The target is the DNA-binding protein Ner, from Pseudomonadota.

Target sequence: MNKKNQQVPLDWHRADIVAALHKRGWSLRGLSVHHGYKTPTALNNALDRKWPKGQKIIADAIGIPPEEIWPSRYGSDFTHSFAHVHK

Starting binder: SRQELLDELRQMIANGQFDAFERKIDSLGFSEKERNYLEKYQELAQIKADGGDVKEDEIELIFMEVARALLQ

Structure prediction before any mutation:
């Protein structure tokens, strides 16, 4: 049995982020230029560090919320559940 | 002097004068390696201004690589 008895928020691997962008017709370089950054490497910074604006740009291009791509940066876990009873 | 040039470049970034900074470094004949460091300096400053988690020391370390190359 592996270590699945602990909830650990798992960010997407950078390779998965790049692949998801590519499936939508984007590269990080193309998206950086499209959004007016001076360097084509600008959005790589969202892979390396917390940067909510860059994370939103990438997430919007993929079509999912940024907290799904980087759950560790948004603090989700089961103790923050609205699913527990408020009946 | 070279220190005065470096201070001027830093002040341009602090004032958000990115287009002027780019024109200035183009006019001064920096090597491609030096220009790459200067462009990275500009990029990190922009990301920090956008709310990215960039430490000031990280930005200054990159700028110091340019200064070191210029003063060699």
């Amino acid at each position: 049995m592996n270590k699945k008895n602990q909830q650990v928020p798992l960010d997407w691997h950078r390779a998965d982020i790049v692949a998801a962008l590519h499936k939508r017709g984007w590269s990080l370089r193309g998206l950086s230029v499209h959004h007016g950054y001076k360097t084509p490497t600008a959005l790589n910074n969202a892979l390396d560090r917390k940067w909510p604006k860059g994370q939103k740009i990438i997430a919007d291009a993929i079509g999912i919320p940024p907290e799904e791509i980087w759950p560790s940066r948004y603090g989700s876990d089961f103790t923050h559940s609205f699913a527990h009873v408020h009946k | 002097s070279r220190q005065e040039l470096l201070d001027e470049l830093r002040q341009m970034i602090a004032n958000g004068q990115f287009d002027a900074f780019e024109r200035k470094i183009d006019s001064l004949g920096f090597s491609e390696k030096e220009r790459n460091y200067l462009e990275k300096y500009q990029e990190l400053a922009q990301i920090k201004a956008d709310g990215g988690d960039v430490k000031e020391d990280e930005i200054e370390l990159i700028f110091m690589e340019v200064a070191r190359a210029l003063l060699q």

All structures and binding effects described here are computed predictions, and none has been measured.

The first variant makes two swaps in the binder, E22→K in helix 2 and E58→K in helix 4. E22 forms a salt bridge with the target's K38, and E58 forms one with the target's R49. Binding-wise, the variant is predicted to be impaired relative to the starting design. K22 only grazes K38, which now lies against the binder's D19, and K58 puts a positive charge near R49. Replacing attraction with repulsion probably accounts for the loss, though the two swaps' shares cannot be separated.

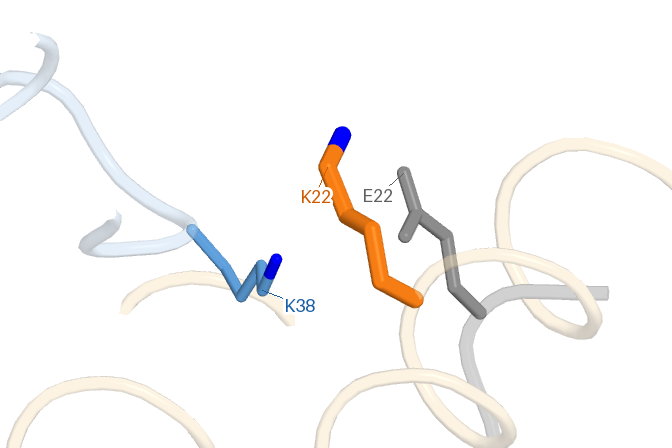
E22→K beside the target's K38, with the old side chain in gray, the new one in orange and target residues in blue. The close-ups each come from a single predicted structure, whose polar contacts are dashed; only those that persist from model to model count as bonds in the text.

Next come R35→K and I47→L, both in helix 3. R35 has no lasting contact with the target, while I47 rests against the target's N45 and W51. With these swaps, the design is likely a poorer binder than the running best. L47 keeps both neighbors and reaches the target's R49, and K35 stays clear. However, the binder's E43 loses touch with the target's A42, and the binder's D50 loses its hydrogen bond to Y37 and its close fit against K53. Leucine branches farther from the backbone than isoleucine and may shift how the helix sits.

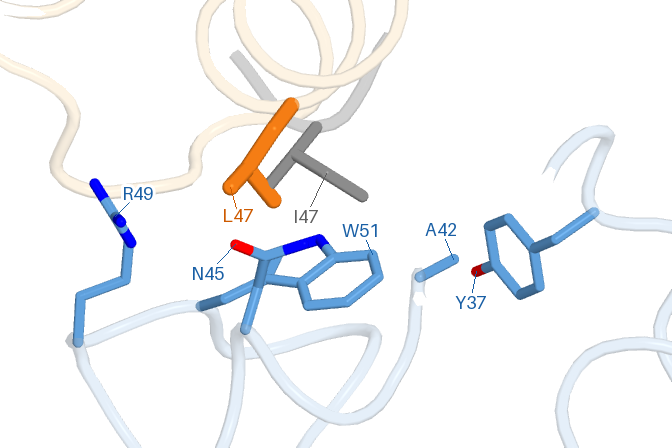
I47→L with the target's Y37, A42, N45, R49 and W51.

F18→I changes a helix 2 residue that stays off the target, and V54→I enlarges a loop residue that leans on the target's R49. The prediction is a worse binder. I18 now meets the target's K38, I54 still leans on R49, and the binder's D50 gains a backbone hydrogen bond with the target's W51. These contacts do not explain the decline.

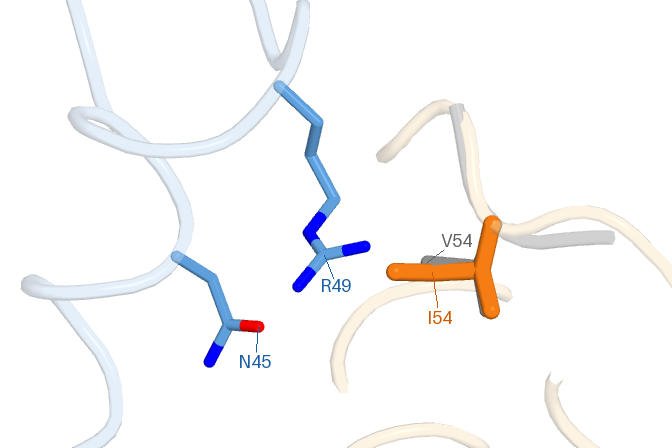
V54→I with the target's N45 and R49.

I47→H and D50→T alter neighboring turns of helix 3. I47 lies against the target's N45 and W51, while D50 hydrogen-bonds to the target's Y37, touches W51 and K53, and forms a salt bridge with K53. Predicted binding is severely impaired, and the binder cannot be placed reliably on the target. Threonine lacks the charge to pair with K53, and histidine puts a polar ring where an aliphatic side chain fitted. Either could contribute.

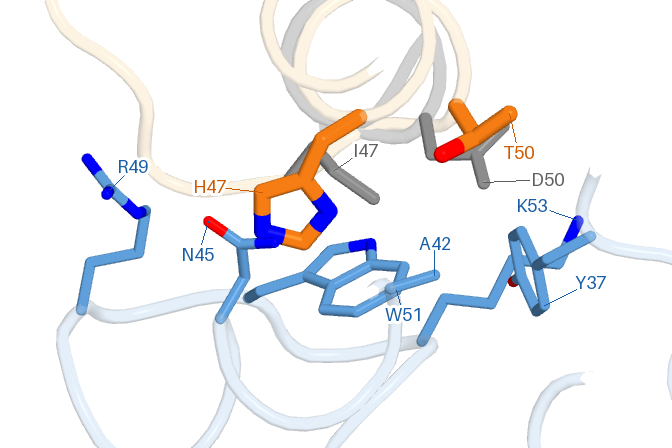
D50→T and I47→H, laid onto the earlier design's pose, with the target's Y37, N45, W51 and K53.

The same positions now take I47→V and D50→E, again starting from isoleucine against the target's N45 and W51 and aspartate engaging Y37, W51 and K53. This is likely a better binder than the running best. V47 and E50 keep the contacts of their predecessors, although the binder's E22 loses its salt bridge to the target's K38. Valine is a little smaller and glutamate a little longer, so the pair may fit around W51 more comfortably with the same chemistry. Neither can be credited alone, and both are carried forward.

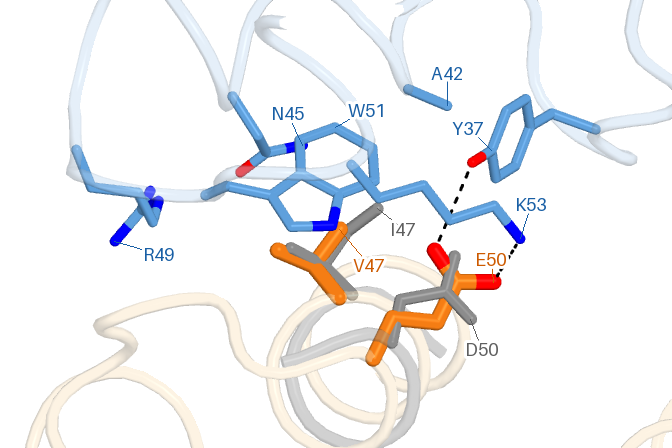
D50→E and I47→V with the target's Y37, N45, W51 and K53.

E43→T in helix 3 is paired with G51→P in the loop that follows. E43 hydrogen-bonds to the target's T39, T41 and N45 and nestles against T39, T41 and A42. The binder's G51 just brushes the target's K50, W51 and P52. The result is a much worse binder in the prediction, with no dependable bound arrangement. Threonine is probably too short to reproduce the glutamate's hydrogen bonds, and proline may restrict a loop that glycine leaves free to turn.

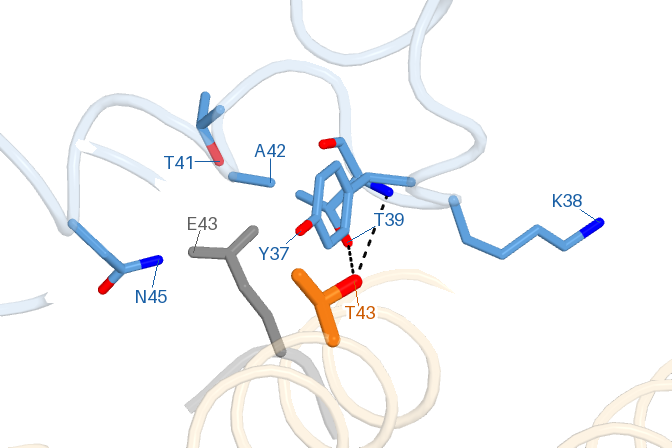
E43→T with the target's T39, T41, A42 and N45.

L28→Q in helix 2 and K55→R in a loop replace binder residues that have no regular contact with the target. Binding-wise, the variant is predicted to be about unchanged. Both new side chains remain off the interface, which probably explains the tolerance. The salt bridge from the binder's E22 to the target's K38 returns without evident benefit, and the running best stays as it is.

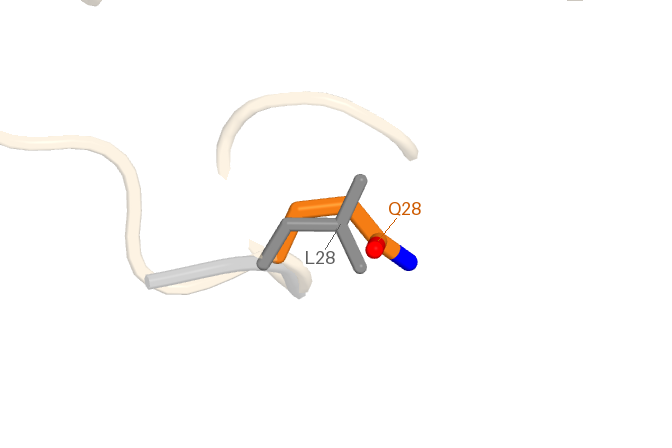
L28→Q, with no target residue close enough to be drawn.

E43→I and V47→L change the glutamate bonded to the target's T39, T41 and N45 and the valine beside N45 and W51. This is likely a far poorer binder than the running best. I43 touches the target's Y37 and A42, and L47 keeps the valine's neighbors. New hydrogen bonds link the binder's E50 to the target's W51 and, through the backbone, the binder's D53 to the target's R49. They apparently cannot make up for a side chain at 43 that forms none, and leucine at 47 may add to the cost.

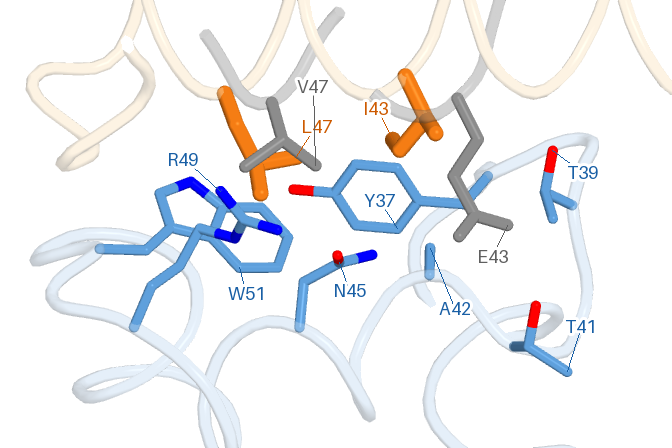
E43→I and V47→L with the target's Y37, T39, T41, A42, N45 and W51.

E43→H and E50→W replace two helix 3 glutamates, the first bonded to the target's T39, T41 and N45, the second to Y37 and K53. The model gives a much worse binder and settles on no trustworthy complex. Histidine can form hydrogen bonds, but with a different reach and geometry from glutamate, and tryptophan is bulky and has no charge to offer K53. Both polar patches are probably disrupted.

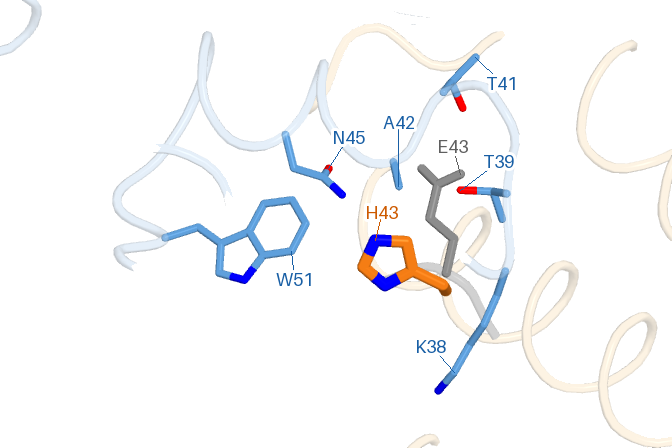
E43→H with the target's T39, T41, A42, N45 and W51.

E58→A on its own removes the helix 4 carboxylate that pairs with the target's R49. Predicted binding is essentially unchanged, and the swap is not kept. A58 makes no lasting contact, so the salt bridge seems to contribute little, as is common for charge pairs exposed to water. If K58 did harm in the first variant, repulsion is a likelier cause than the missing bridge.

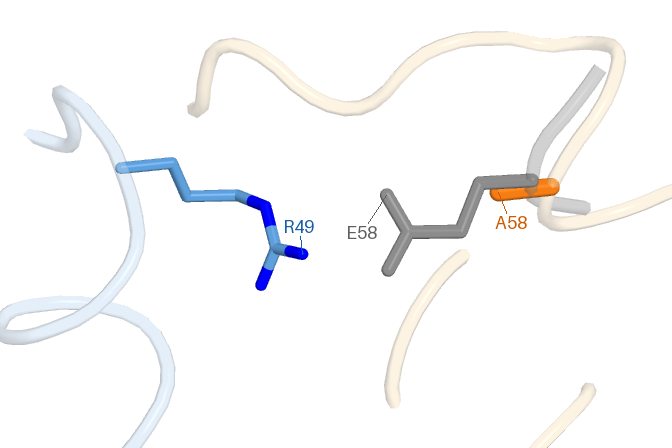
E58→A with the target's R49.

E43→K reverses the charge of the binder residue that hydrogen-bonds to the target's T39, T41 and N45. It likely makes a far poorer binder than the running best, and no convincing bound position emerges. With no accompanying swap, the loss belongs to position 43. Lysine donates hydrogen bonds where glutamate accepts them, so it is probably mismatched to these hydroxyl and amide groups.

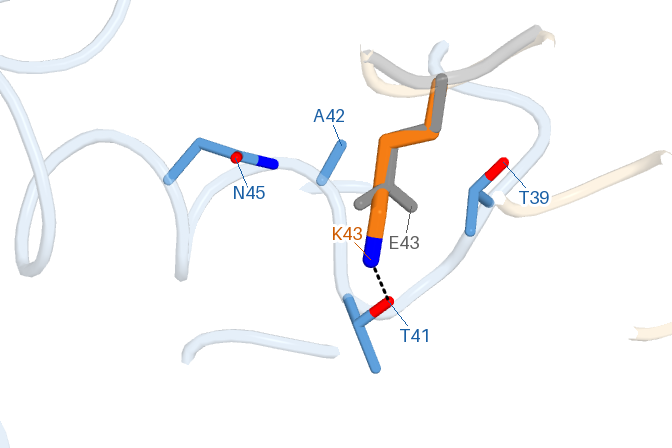
E43→K with the target's T39, T41, A42 and N45.

E22→D shortens a helix 2 side chain that, in the running best, lies against the target's K38 without a salt bridge. The prediction is no real change in binding. D22 lies against K38 too, suggesting that this contact does not depend on the exact length of the acid. E22 stays in the running best.

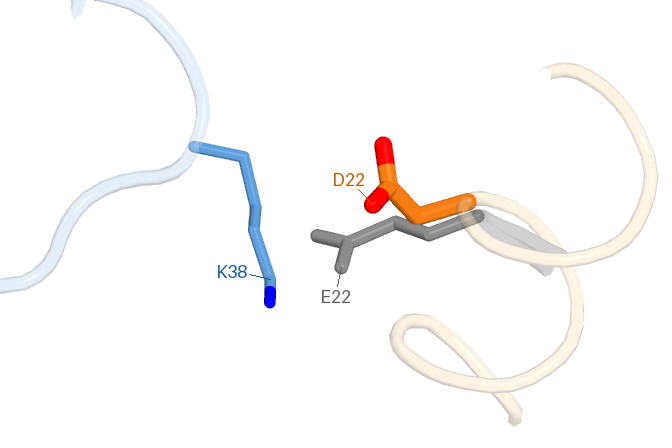
E22→D with the target's K38.

E43→L and E50→Q neutralize the glutamate that engages the target's T39, T41 and N45 and the one that engages Y37, W51 and K53. Binding-wise, the variant is predicted to be greatly impaired. L43 touches T39 and A42 but makes no hydrogen bonds. Q50 hydrogen-bonds to W51 instead of Y37 and touches K53 without a salt bridge, while the binder's E22 regains its bridge to the target's K38. Roughly preserving side-chain size appears insufficient when the carboxylates are gone.

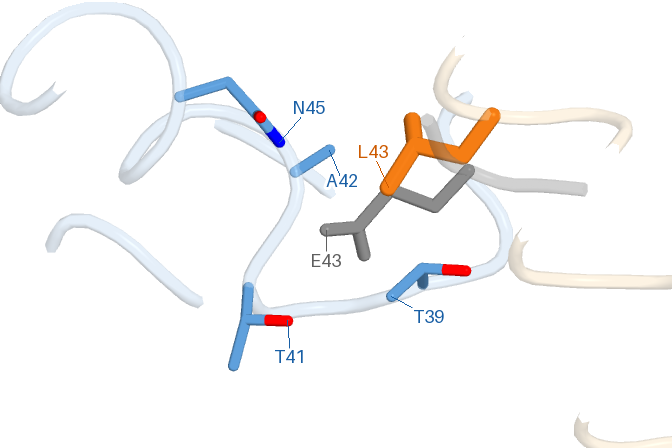
E43→L with the target's T39, T41, A42 and N45.

V47→W puts a large aromatic side chain where the binder's valine meets the target's N45 and W51. This is likely a much poorer binder than the running best, and the model finds no reliable way to dock it. The space probably cannot take an indole ring without pushing helix 3 away from the target. That reading agrees with the earlier variants carrying leucine or histidine here, although each had a second swap.

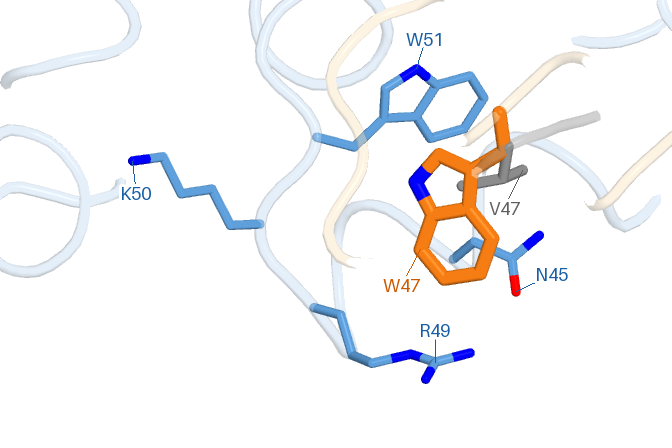
V47→W with the target's N45, R49, K50 and W51.

G16→E changes a binder loop residue away from the interface, and E39→D shortens a helix 3 residue that only skims the target's T39. The predicted result is a better binder. D39 settles against T39, while E16 stays clear of the target. The closer fit may help, as may extra negative charge near a target surface rich in lysine and arginine, but the two effects are not separated. Both swaps join the running best.

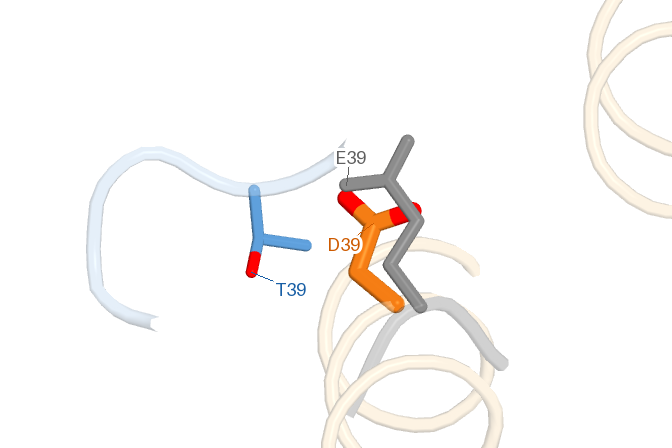
E39→D with the target's T39.

K33→E reverses the charge of a helix 3 residue that has no consistent contact with the target. Predicted binding is about unchanged, and the swap is left behind. E33 is also out of contact, which suggests that simply making the binder more negative is not enough to help.

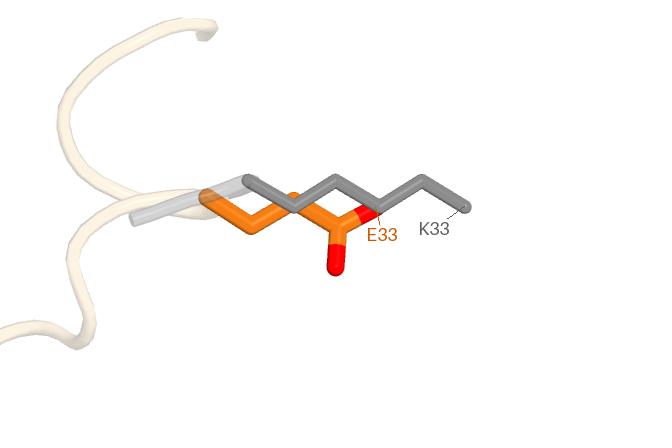
K33→E, with no target residue near enough to be drawn.

E22→Q removes the charge from a binder residue that, in the current running best, both touches the target's K38 and forms a salt bridge with it. This is likely a better binder than the running best, and the swap is carried forward. Q22 still lies against K38, though the bridge is gone and the binder's Q42 loses contact with that lysine. The contacts do not account for the gain. One possibility is that the binder's D19 already pairs with K38, making a neutral neighbor preferable to either another acid or a lysine.

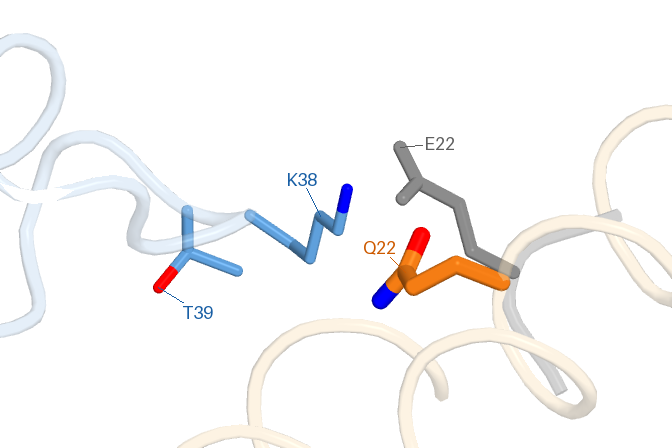
E22→Q with the target's K38 and T39.

D19→S replaces the helix 2 aspartate that forms a salt bridge with the target's K38. No appreciable change in binding is predicted. S19 hydrogen-bonds to K38 instead, so a neutral polar partner seems to serve this lysine about as well. The running best keeps D19.

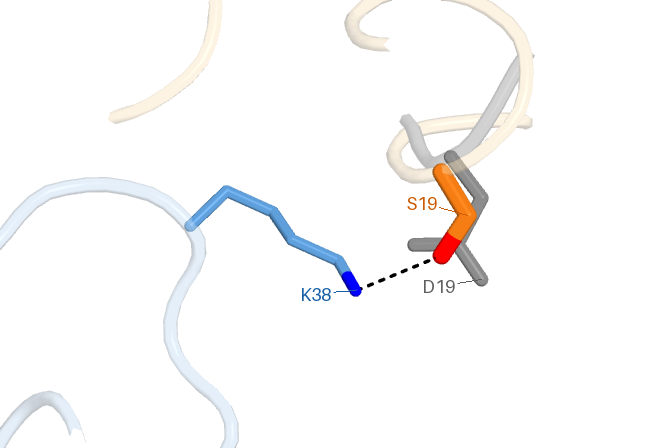
D19→S with the target's K38.

E43→S shortens the binder side chain that hydrogen-bonds to the target's T39, T41 and N45 and to the backbone of A42. Binding-wise, the variant is predicted to be severely impaired. S43 touches T39 and keeps a hydrogen bond to N45, but loses the rest. The binder's E50 gains a hydrogen bond to the target's W51, while the binder's D19 loses its bridge to K38 and V54 leaves R49. Polarity alone seems inadequate at 43, where the reach and carboxylate of glutamate probably hold the wider interface in position.

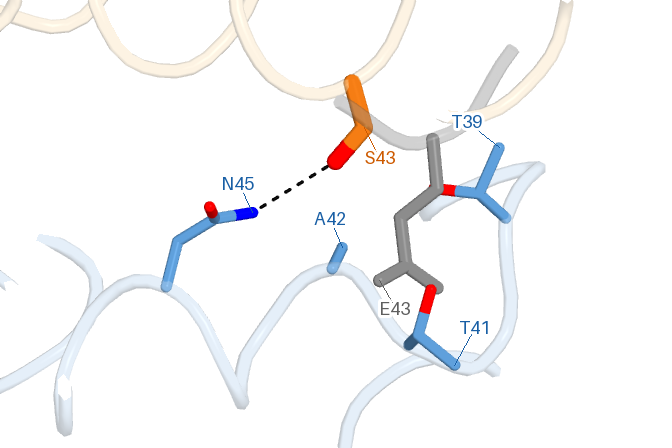
E43→S with the target's T39, T41, A42 and N45.

The best design overall carries G16→E, E22→Q, E39→D, I47→V and D50→E. It is predicted to bind far better than the starting design, and its interface is modelled with confidence.

Final binder: SRQELLDELRQMIANEQFDAFQRKIDSLGFSEKERNYLDKYQELAQVKAEGGDVKEDEIELIFMEVARALLQ

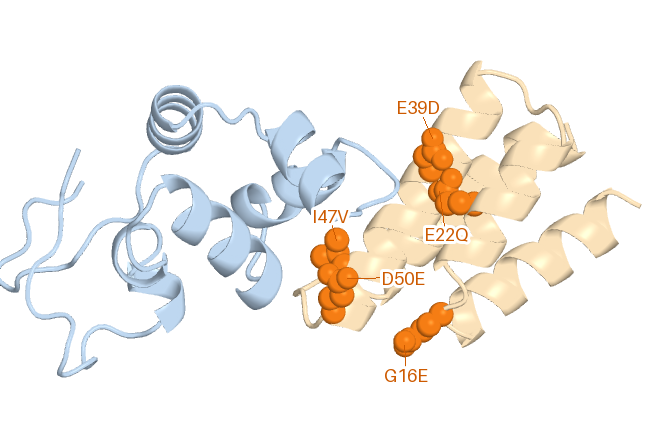
The whole final complex, with the target in pale blue, the binder in pale orange and the side chains that differ from the start as orange spheres.

The predictions favor a binder that meets Ner mainly through helix 3. The clearest preference is for glutamate at binder position 43, hydrogen-bonding to the target's T39, T41, N45 and the backbone of A42. Every variant that replaces it fares far worse, including those with serine or lysine as the only swap. Position 47 favors a compact, branched hydrophobic side chain against the target's N45 and W51, and position 50 favors an acid that reaches Y37 and K53. Valine with glutamate is the best pairing tried. Tryptophan at 47 is one to avoid, and leucine or histidine there, like any non-acidic residue at 50, appears only in paired swaps with poorer predicted binding.

Around these positions, the predictions favor glutamine at binder position 22 and accept aspartate or serine at 19, all facing the target's K38. Aspartate at 39, against the target's T39, is favored in combination with E16. The binder's Q46 against the target's Y37, D53 against K50 and V54 against R49 complete the interface, though none is varied alone. The salt bridge from binder position 58 to R49 appears dispensable, but placing lysines opposite the target's K38 and R49 is disfavored.